The target was a bacterial Arc-like DNA binding domain-containing protein: MSNLWLTLVVCTEPMAKKKSFPLRINEDTLSAVQQWAADDLRSVNAQIEYVLREALRQSGRIKKKPPGNK

The starting binder was a minibinder of 87 residues: SSEEAEAELSPSVQAILEELAEIGKPAAKVLKEMIEAIEKGEVPPSLSGGAAKFIKRVKKSPRARKAAKMLLKAALEVIEELIAEAS

Predicted complex (target, then binder):
Amino acid sequence: MSNLWLTLVVCTEPMAKKKSFPLRINEDTLSAVQQWAADDLRSVNAQIEYVLREALRQSGRIKKKPPGNK
Amino acid sequence: SSEEAEAELSPSVQAILEELAEIGKPAAKVLKEMIEAIEKGEVPPSLSGGAAKFIKRVKKSPRARKAAKMLLKAALEVIEELIAEAS
């Protein structure tokens, strides 16, 4: 099995190596994400983005305004 | 390399991680709360809107719960590193 696959999940292709922020995903986690993405008919990277975007959205509410008053 | 595949959303993921790190400790707290919510199967009052929907959706599937939890933990590790680096 190729280590290249694991790299593609986290750092897809190092086109310009934008930042030094590796998202470290071990093999067990990668397998779970692959299965979940397949269930949702998404790519692995799309599933990762979805999870993190929800966290970002919530964090923006905390940073800008608490949920108690928008 | 497959330059045209949508699986190459790393720039988007990287941008999201950078924004979370810029927010700092409040973002780390959100990540911890989402992880706990998934583990407990409950949505705390501090999580609302899309995050609440996300938790409710993933808790219905053991596979989604595991995957989401582990991704959030991985992101938390990155964010904590970036926060420590900036301090």

The site was a largely hydrophobic surface running from target F21, L23 and I25 across the helical residues V33, W36, I48, V51, L52 and L56, with polar groups such as D39, E49 and Q58 around it. The binder's first and fourth helices covered much of it, while the middle two reached toward target Y50 through S59. All structures and binding effects described here were computed, not measured.

With F54M/V78I engineered into the starting binder, the target was predicted to find it a tighter partner. In helix 3, methionine kept the phenylalanine's contacts with target Y50 and V51 but gave up W36 and E54. In helix 4, the larger isoleucine still met target L23. The binder settled differently, and its A5 and A7 formed backbone hydrogen bonds with target E27 and I25. This strand pairing may explain the gain, though neither mutation could be credited alone. The variant became the working design.

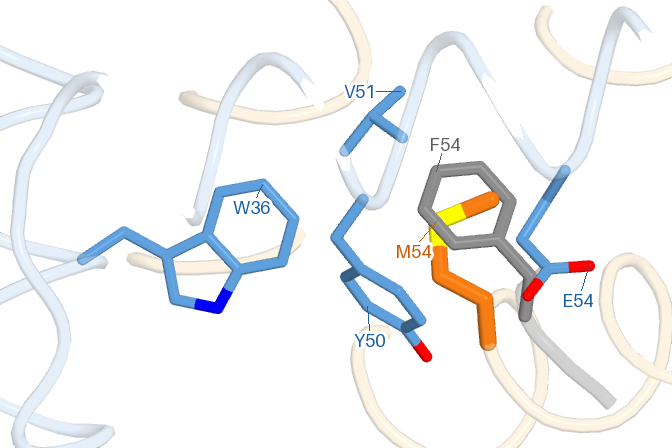
F54M beside target W36, Y50, V51 and E54, with the old side chain gray, the new one orange and target residues blue. Throughout, dashed lines are the polar contacts of just the one model drawn; the description keeps to bonds found in a majority of the models.

For S48H/L71I, the prediction was weaker binding. The loop histidine lay against target R61 without the serine's hydrogen bond to it, while I71 in helix 4 added L52 to its target neighbors V33, I48 and V51. The binder moved, and its A5, A7 and L9 lost their backbone bonds to the target, plausibly a greater cost than one more hydrophobic contact could repay. The pair was dropped.

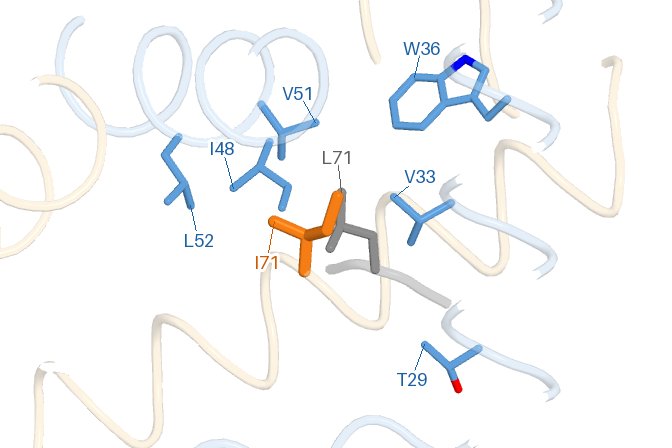
L71I among target T29, V33, W36, I48, V51 and L52.

The set E3P/A7V/E8P roughly matched the working design in predicted binding. Position 3 had no lasting target contact in either form. In the binder's strand, V7 kept the backbone bond to target I25 and reached L30, whereas P8 only grazed L23 and R24, where glutamate had rested against P22 and R24. The small gain and loss may have canceled, and none of the three was kept.

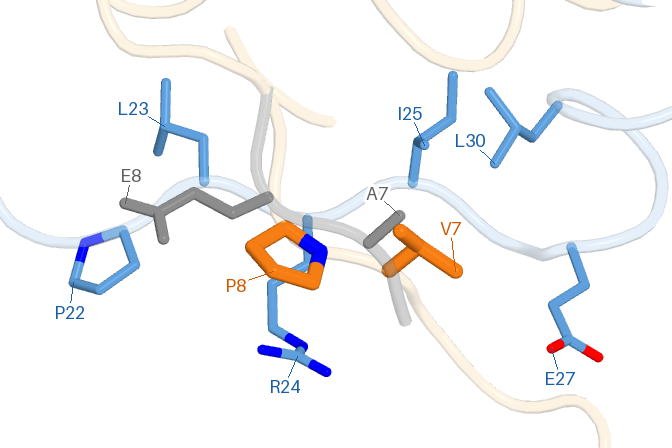
A7V and E8P near target P22 through I25, E27 and L30.

Judged against the working design, the modelled hold of E18Q/A75G was neither firmer nor looser. Glutamine in helix 1 just brushed target L23, and glycine in helix 4 gave up the alanine's faint contact with target L52. Both positions seemed marginal to the interface, and the working design stood.

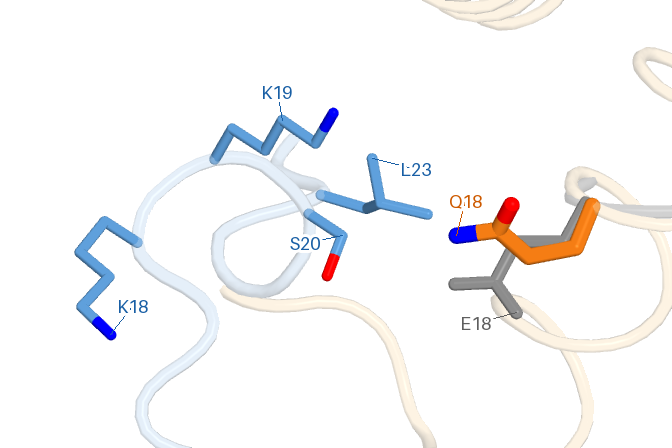
E18Q near target K18, K19, S20 and L23.

Carrying A7V/M70G/I78V, the binder was essentially unchanged in predicted binding. Glycine removed most of the helix 4 methionine's contact with target D28, T29 and A32, and V78 met F21 instead of L23. The complex rearranged so that binder residues 5, 7 and 9 lost their backbone pairing, while E8 and S10 gained hydrogen bonds to target N45. These may have compensated, but the set was not retained.

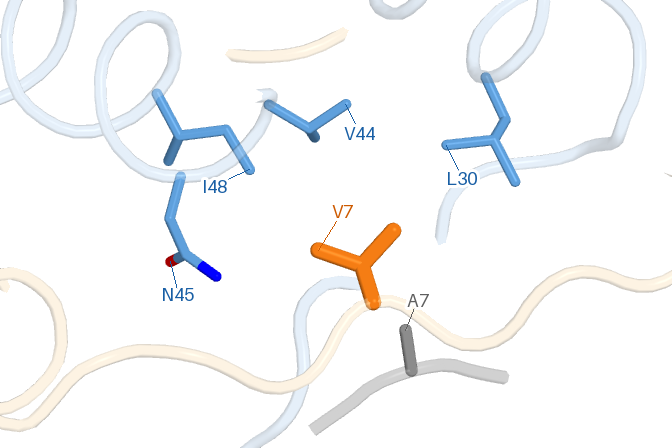
A7V near target L30, V44, N45 and I48, with the old binder laid onto the new pose.

All told, V13F/L20Y/I23D was predicted to bind far more weakly, and no reliable complex emerged. The original residues lined helix 1, with V13 against target I48, L20 against A55 and L56, and I23 against S59. Two aromatic rings and a charge may have been too much for a face fitted with aliphatic side chains, although their effects could not be separated. The variant was discarded.

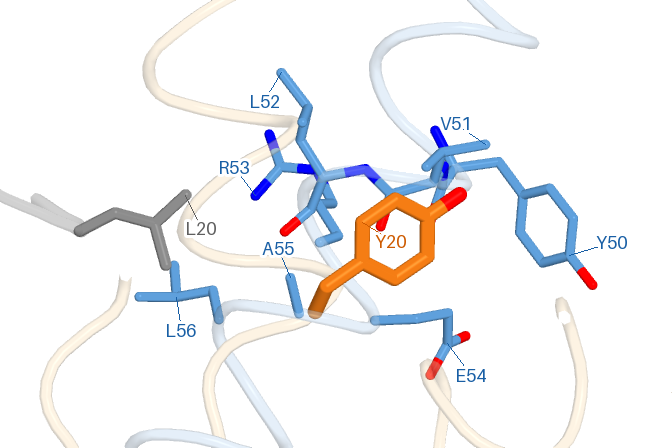
L20Y beside target Y50 through L56, with the variant laid onto the earlier design's pose.

Once S2P/E8P/S48H was introduced, the target was expected to find the binder a tighter partner. P2 made no lasting contact, and P8 only skimmed target L23 and R24. H48 preserved the backbone bond to target Q58, hydrogen bonded to both Q58 and R61, and lay against R61. Binder R57 also gained a hydrogen bond to target Y50. The richer polar network may have helped, but S48H and E8P had each appeared before without a gain, so the benefit seemed to depend on context. All three mutations entered the working design.

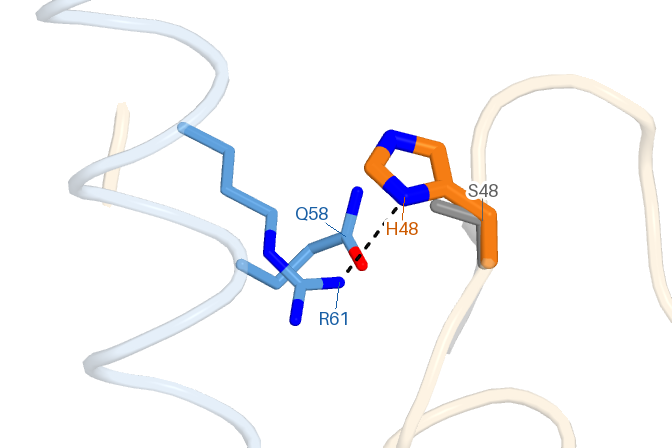
S48H with target Q58 and R61.

For E4A/L9Y, the computed verdict was a loss of affinity. Position 4 stayed clear of the target. L9, in the loop after the binder's strand, had bonded to the backbone of target L23 and nestled against L23, R24 and I25; tyrosine instead met target W5 and N45. Binder A5 and A7 lost their pairing too, suggesting that the larger, more polar ring fitted poorly beside the target strand. Neither mutation was kept.

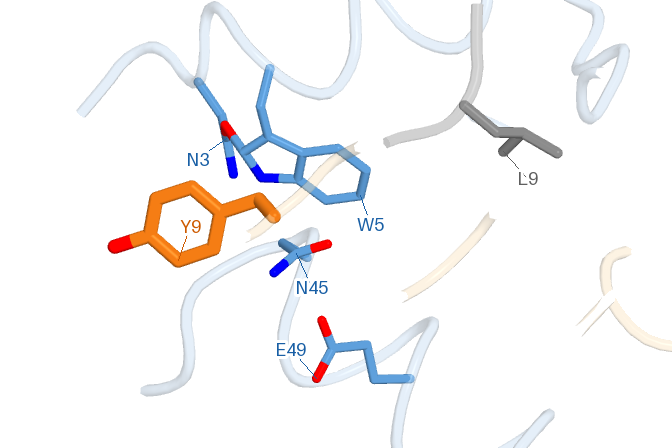
L9Y near target N3, W5, N45 and E49, with the old binder laid onto the new pose.

The pair M70G/L71I stood about level with the working design in the predictions. G70 retained only a trace of contact with target T29, and I71 again added L52. The binder repositioned, losing the backbone bonds of A5 and A7 while its V13, R63 and K66 gained contacts with target E49, Q35 and A32. As with the earlier M70G variant, lost pairing could apparently be offset. The working design stayed as it was.

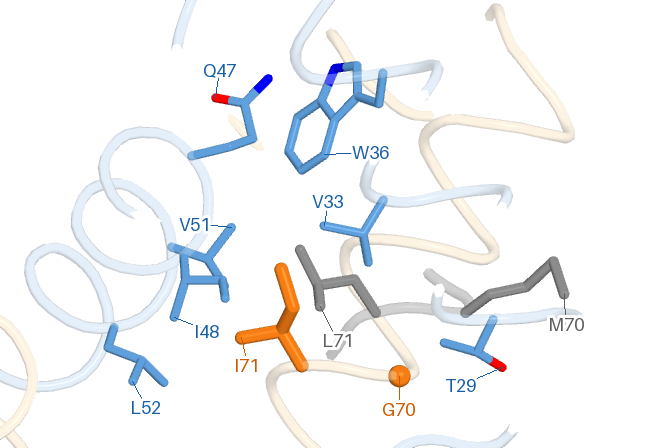
L71I and M70G near target T29, V33, W36, Q47, I48, V51 and L52.

Compared with the working design, L9F/S12T had a predicted grip of about the same strength. Phenylalanine preserved the leucine's backbone bond and contacts along target L23 to I25, and also reached I48. In helix 1, threonine touched target E49 without the serine's hydrogen bond. A ring was therefore tolerated at position 9, hinting that the tyrosine's hydroxyl had been the difficulty. The pair was not adopted.

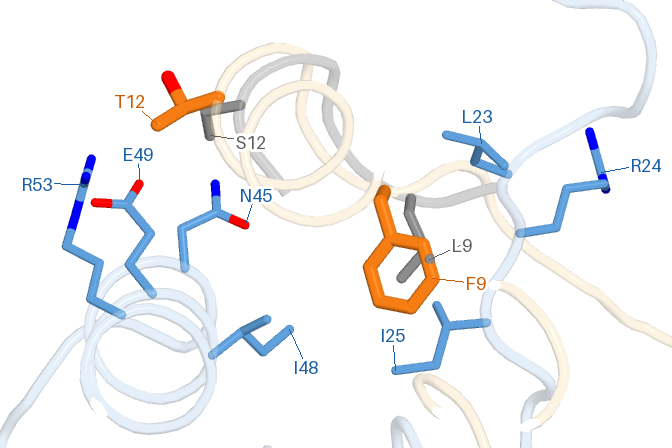
L9F and S12T near target L23, R24, I25, N45, I48, E49 and R53.

Bearing L47F/I78A, the binder was impaired in modelled binding. The loop phenylalanine lay against target Q58 just as leucine had. A78 touched target P22 and L23, and binder E81 gained a salt bridge to R24, but A5 and A7 lost their backbone bonds. Alanine may have been too small to support the target's L23 region, where isoleucine and valine had both served, although L47F could also have contributed. Both were set aside.

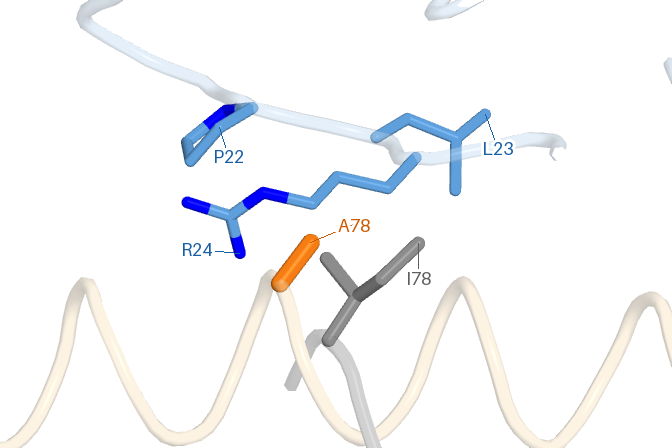
I78A beside target P22, L23 and R24.

Overall, L20I/A51D was expected to bind much more weakly and yielded no trustworthy model of the complex. L20 had covered target A55 and L56, while A51 in helix 3 lay just within reach of target E54 and Q58. Aspartate there could have repelled E54, and the β-branched isoleucine may have disturbed helix 1. The pair was rejected with the cause unresolved.

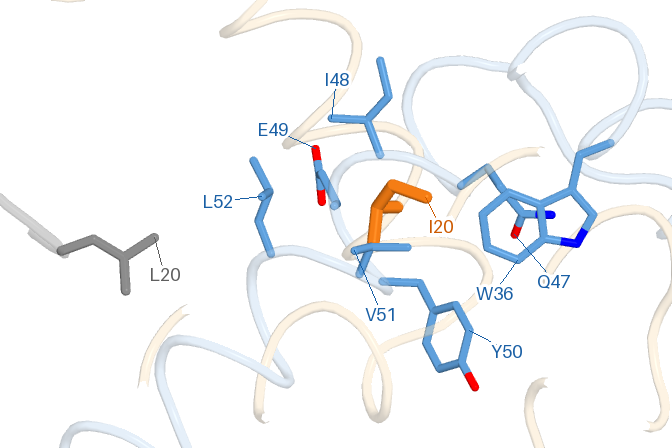
L20I with target W36 and Q47 through L52, the variant laid onto the earlier design's pose.

With A5R/P26Q/M34L built in, the target was predicted to find the binder a far looser partner, and the complex could not be placed with confidence. A5 had paired with target E27, while in helix 2, P26 had grazed target S59 and M34 had touched A55. Arginine might have been expected to suit the acidic E27, and these modest contacts did not explain so large a loss. The set was discarded.

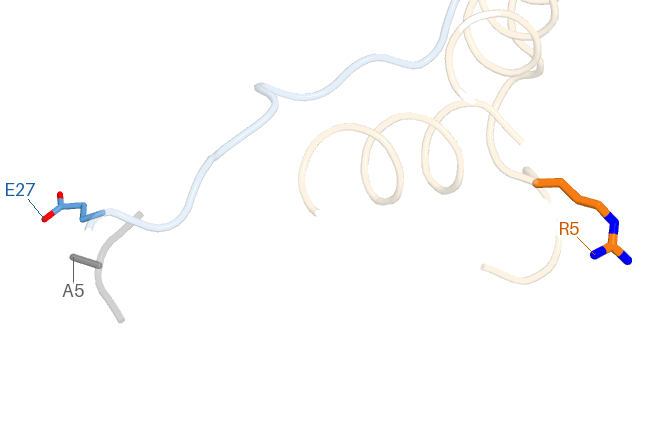
A5R beside target E27, with the variant laid onto the earlier design's pose.

For A7L/A64L/L71M, the forecast was much weaker binding. In helix 4, L64 replaced a small residue facing target W36, and M71 added its own contact with that ring. The binder moved and its strand slipped by two residues, so that A5 paired with target I25 instead of E27, and L7 with L23 instead of I25. Added bulk, at W36 or in the strand, may have forced this poorer arrangement. None of it was carried forward.

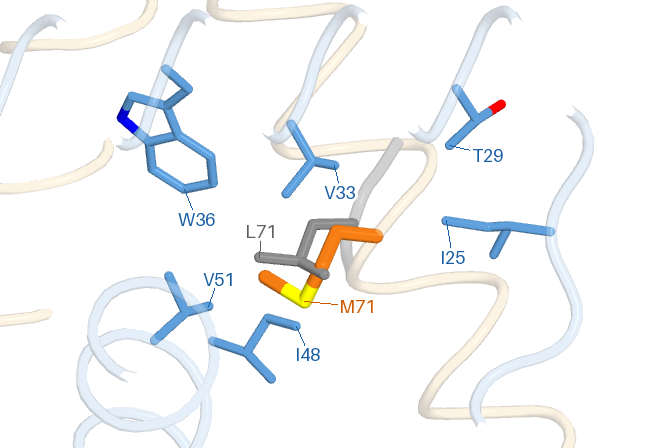
L71M among target I25, T29, V33, W36, I48 and V51.

The pair E6V/R63V underperformed the working design in predicted affinity. In the strand, E6 had hydrogen bonded to target R24 and lain along R24 to N26; in the displaced complex, valine met L30 instead. In helix 4, V63 touched target A32, Q35 and W36 but could not replace the arginine's salt bridge to D39. Binder residues 5, 7 and 9 also came unpaired. Hydrophobic contact seemed a poor exchange for these polar links, and the pair was dropped.

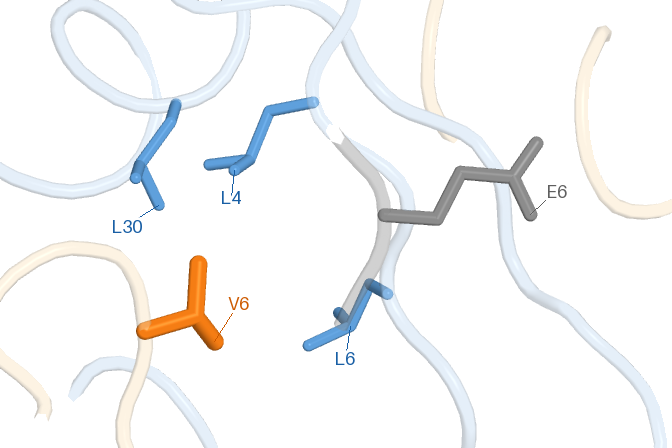
E6V near target L4, L6 and L30, with the old binder laid onto the new pose.

Set beside the working design, E6T/V30A had a firmer computed hold on the target. T6 kept the backbone-mediated bond to target R24 and added another hydrogen bond to it. Threonine is β-branched like valine, which suits a strand, but also offers a hydroxyl. In helix 2, A30 still touched target Q58 and S59, and its smaller size may have let binder L31, M34 and A51 make their new contacts with target A55 and E54. Either mutation could have driven the gain, and both joined the working design.

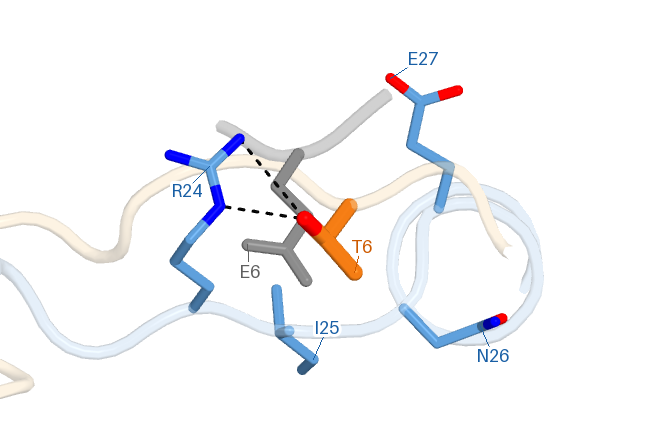
E6T alongside target R24, I25, N26 and E27.

Carrying I16Y/A64W, the binder was severely impaired in predicted binding. In helix 1, Y16 added L56 to its target neighbors E49, L52 and R53, and W64 stayed against target W36 while hydrogen bonding to D39. Despite these extra contacts, the binder was displaced, and its A5 and T6 lost their bonds to target E27 and R24. Both enlargements of A64 had now accompanied large losses, suggesting little room beside W36, though neither was tested alone. The pair was not kept.

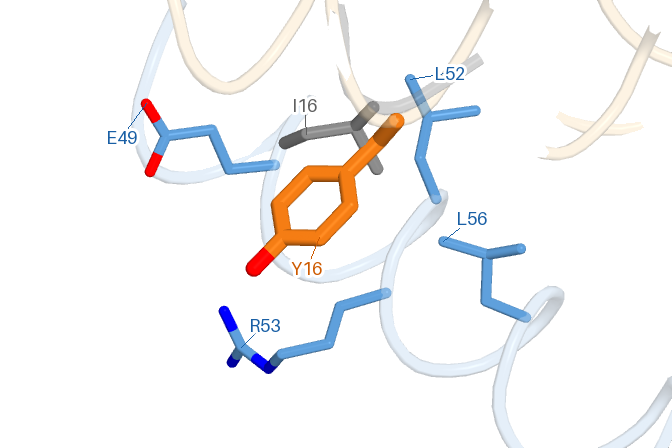
I16Y beside target E49, L52, R53 and L56.

The best design combined S2P/E6T/E8P/V30A/S48H/F54M/V78I. It was predicted to bind far better than the starting binder, with a confidently modelled interface.

Its sequence was: SPEEATAPLSPSVQAILEELAEIGKPAAKALKEMIEAIEKGEVPPSLHGGAAKMIKRVKKSPRARKAAKMLLKAALEIIEELIAEAS

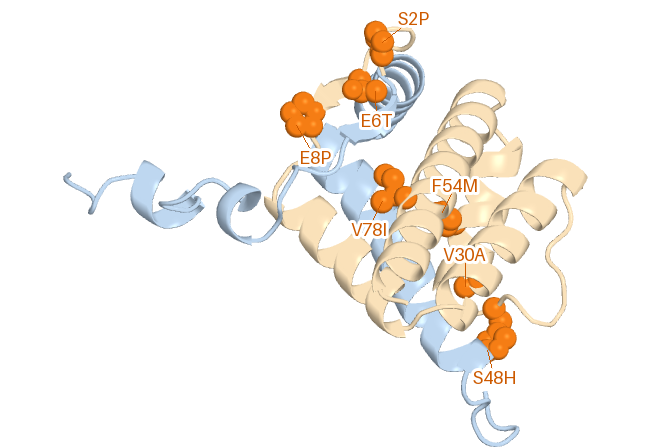
The final complex, with the target pale blue, the binder pale orange and side chains that differ from the start as orange spheres.

The predictions favored a binder that paired its residues 5 to 9 with the backbone of target L23 to E27, with threonine at 6 bonding to R24 and leucine or phenylalanine at 9. Most weakened designs that could be modelled had lost some of this pairing, although two others lost it without penalty. The hydrophobic surface was best served by aliphatic binder residues: V13, I16, L17 and L20 over target I48, L52 and L56, L71 over V33, I48 and V51, and I78 against L23. Methionine at 54 suited target Y50 and V51, and alanines at 64, 67 and 68 left room for W36. At the rim, the favored design kept binder R63 opposite target D39, S12 bonded to N45 and E49, and A30 against Q58 and S59.

The changes to avoid, each inferred from combined mutations, were bulk at 64, large rings or an added charge along the contact face of helix 1, replacement of L20, tyrosine at 9, alanine at 78, an acid facing target E54, and hydrophobic substitutes for the polar residues at 6 and 63.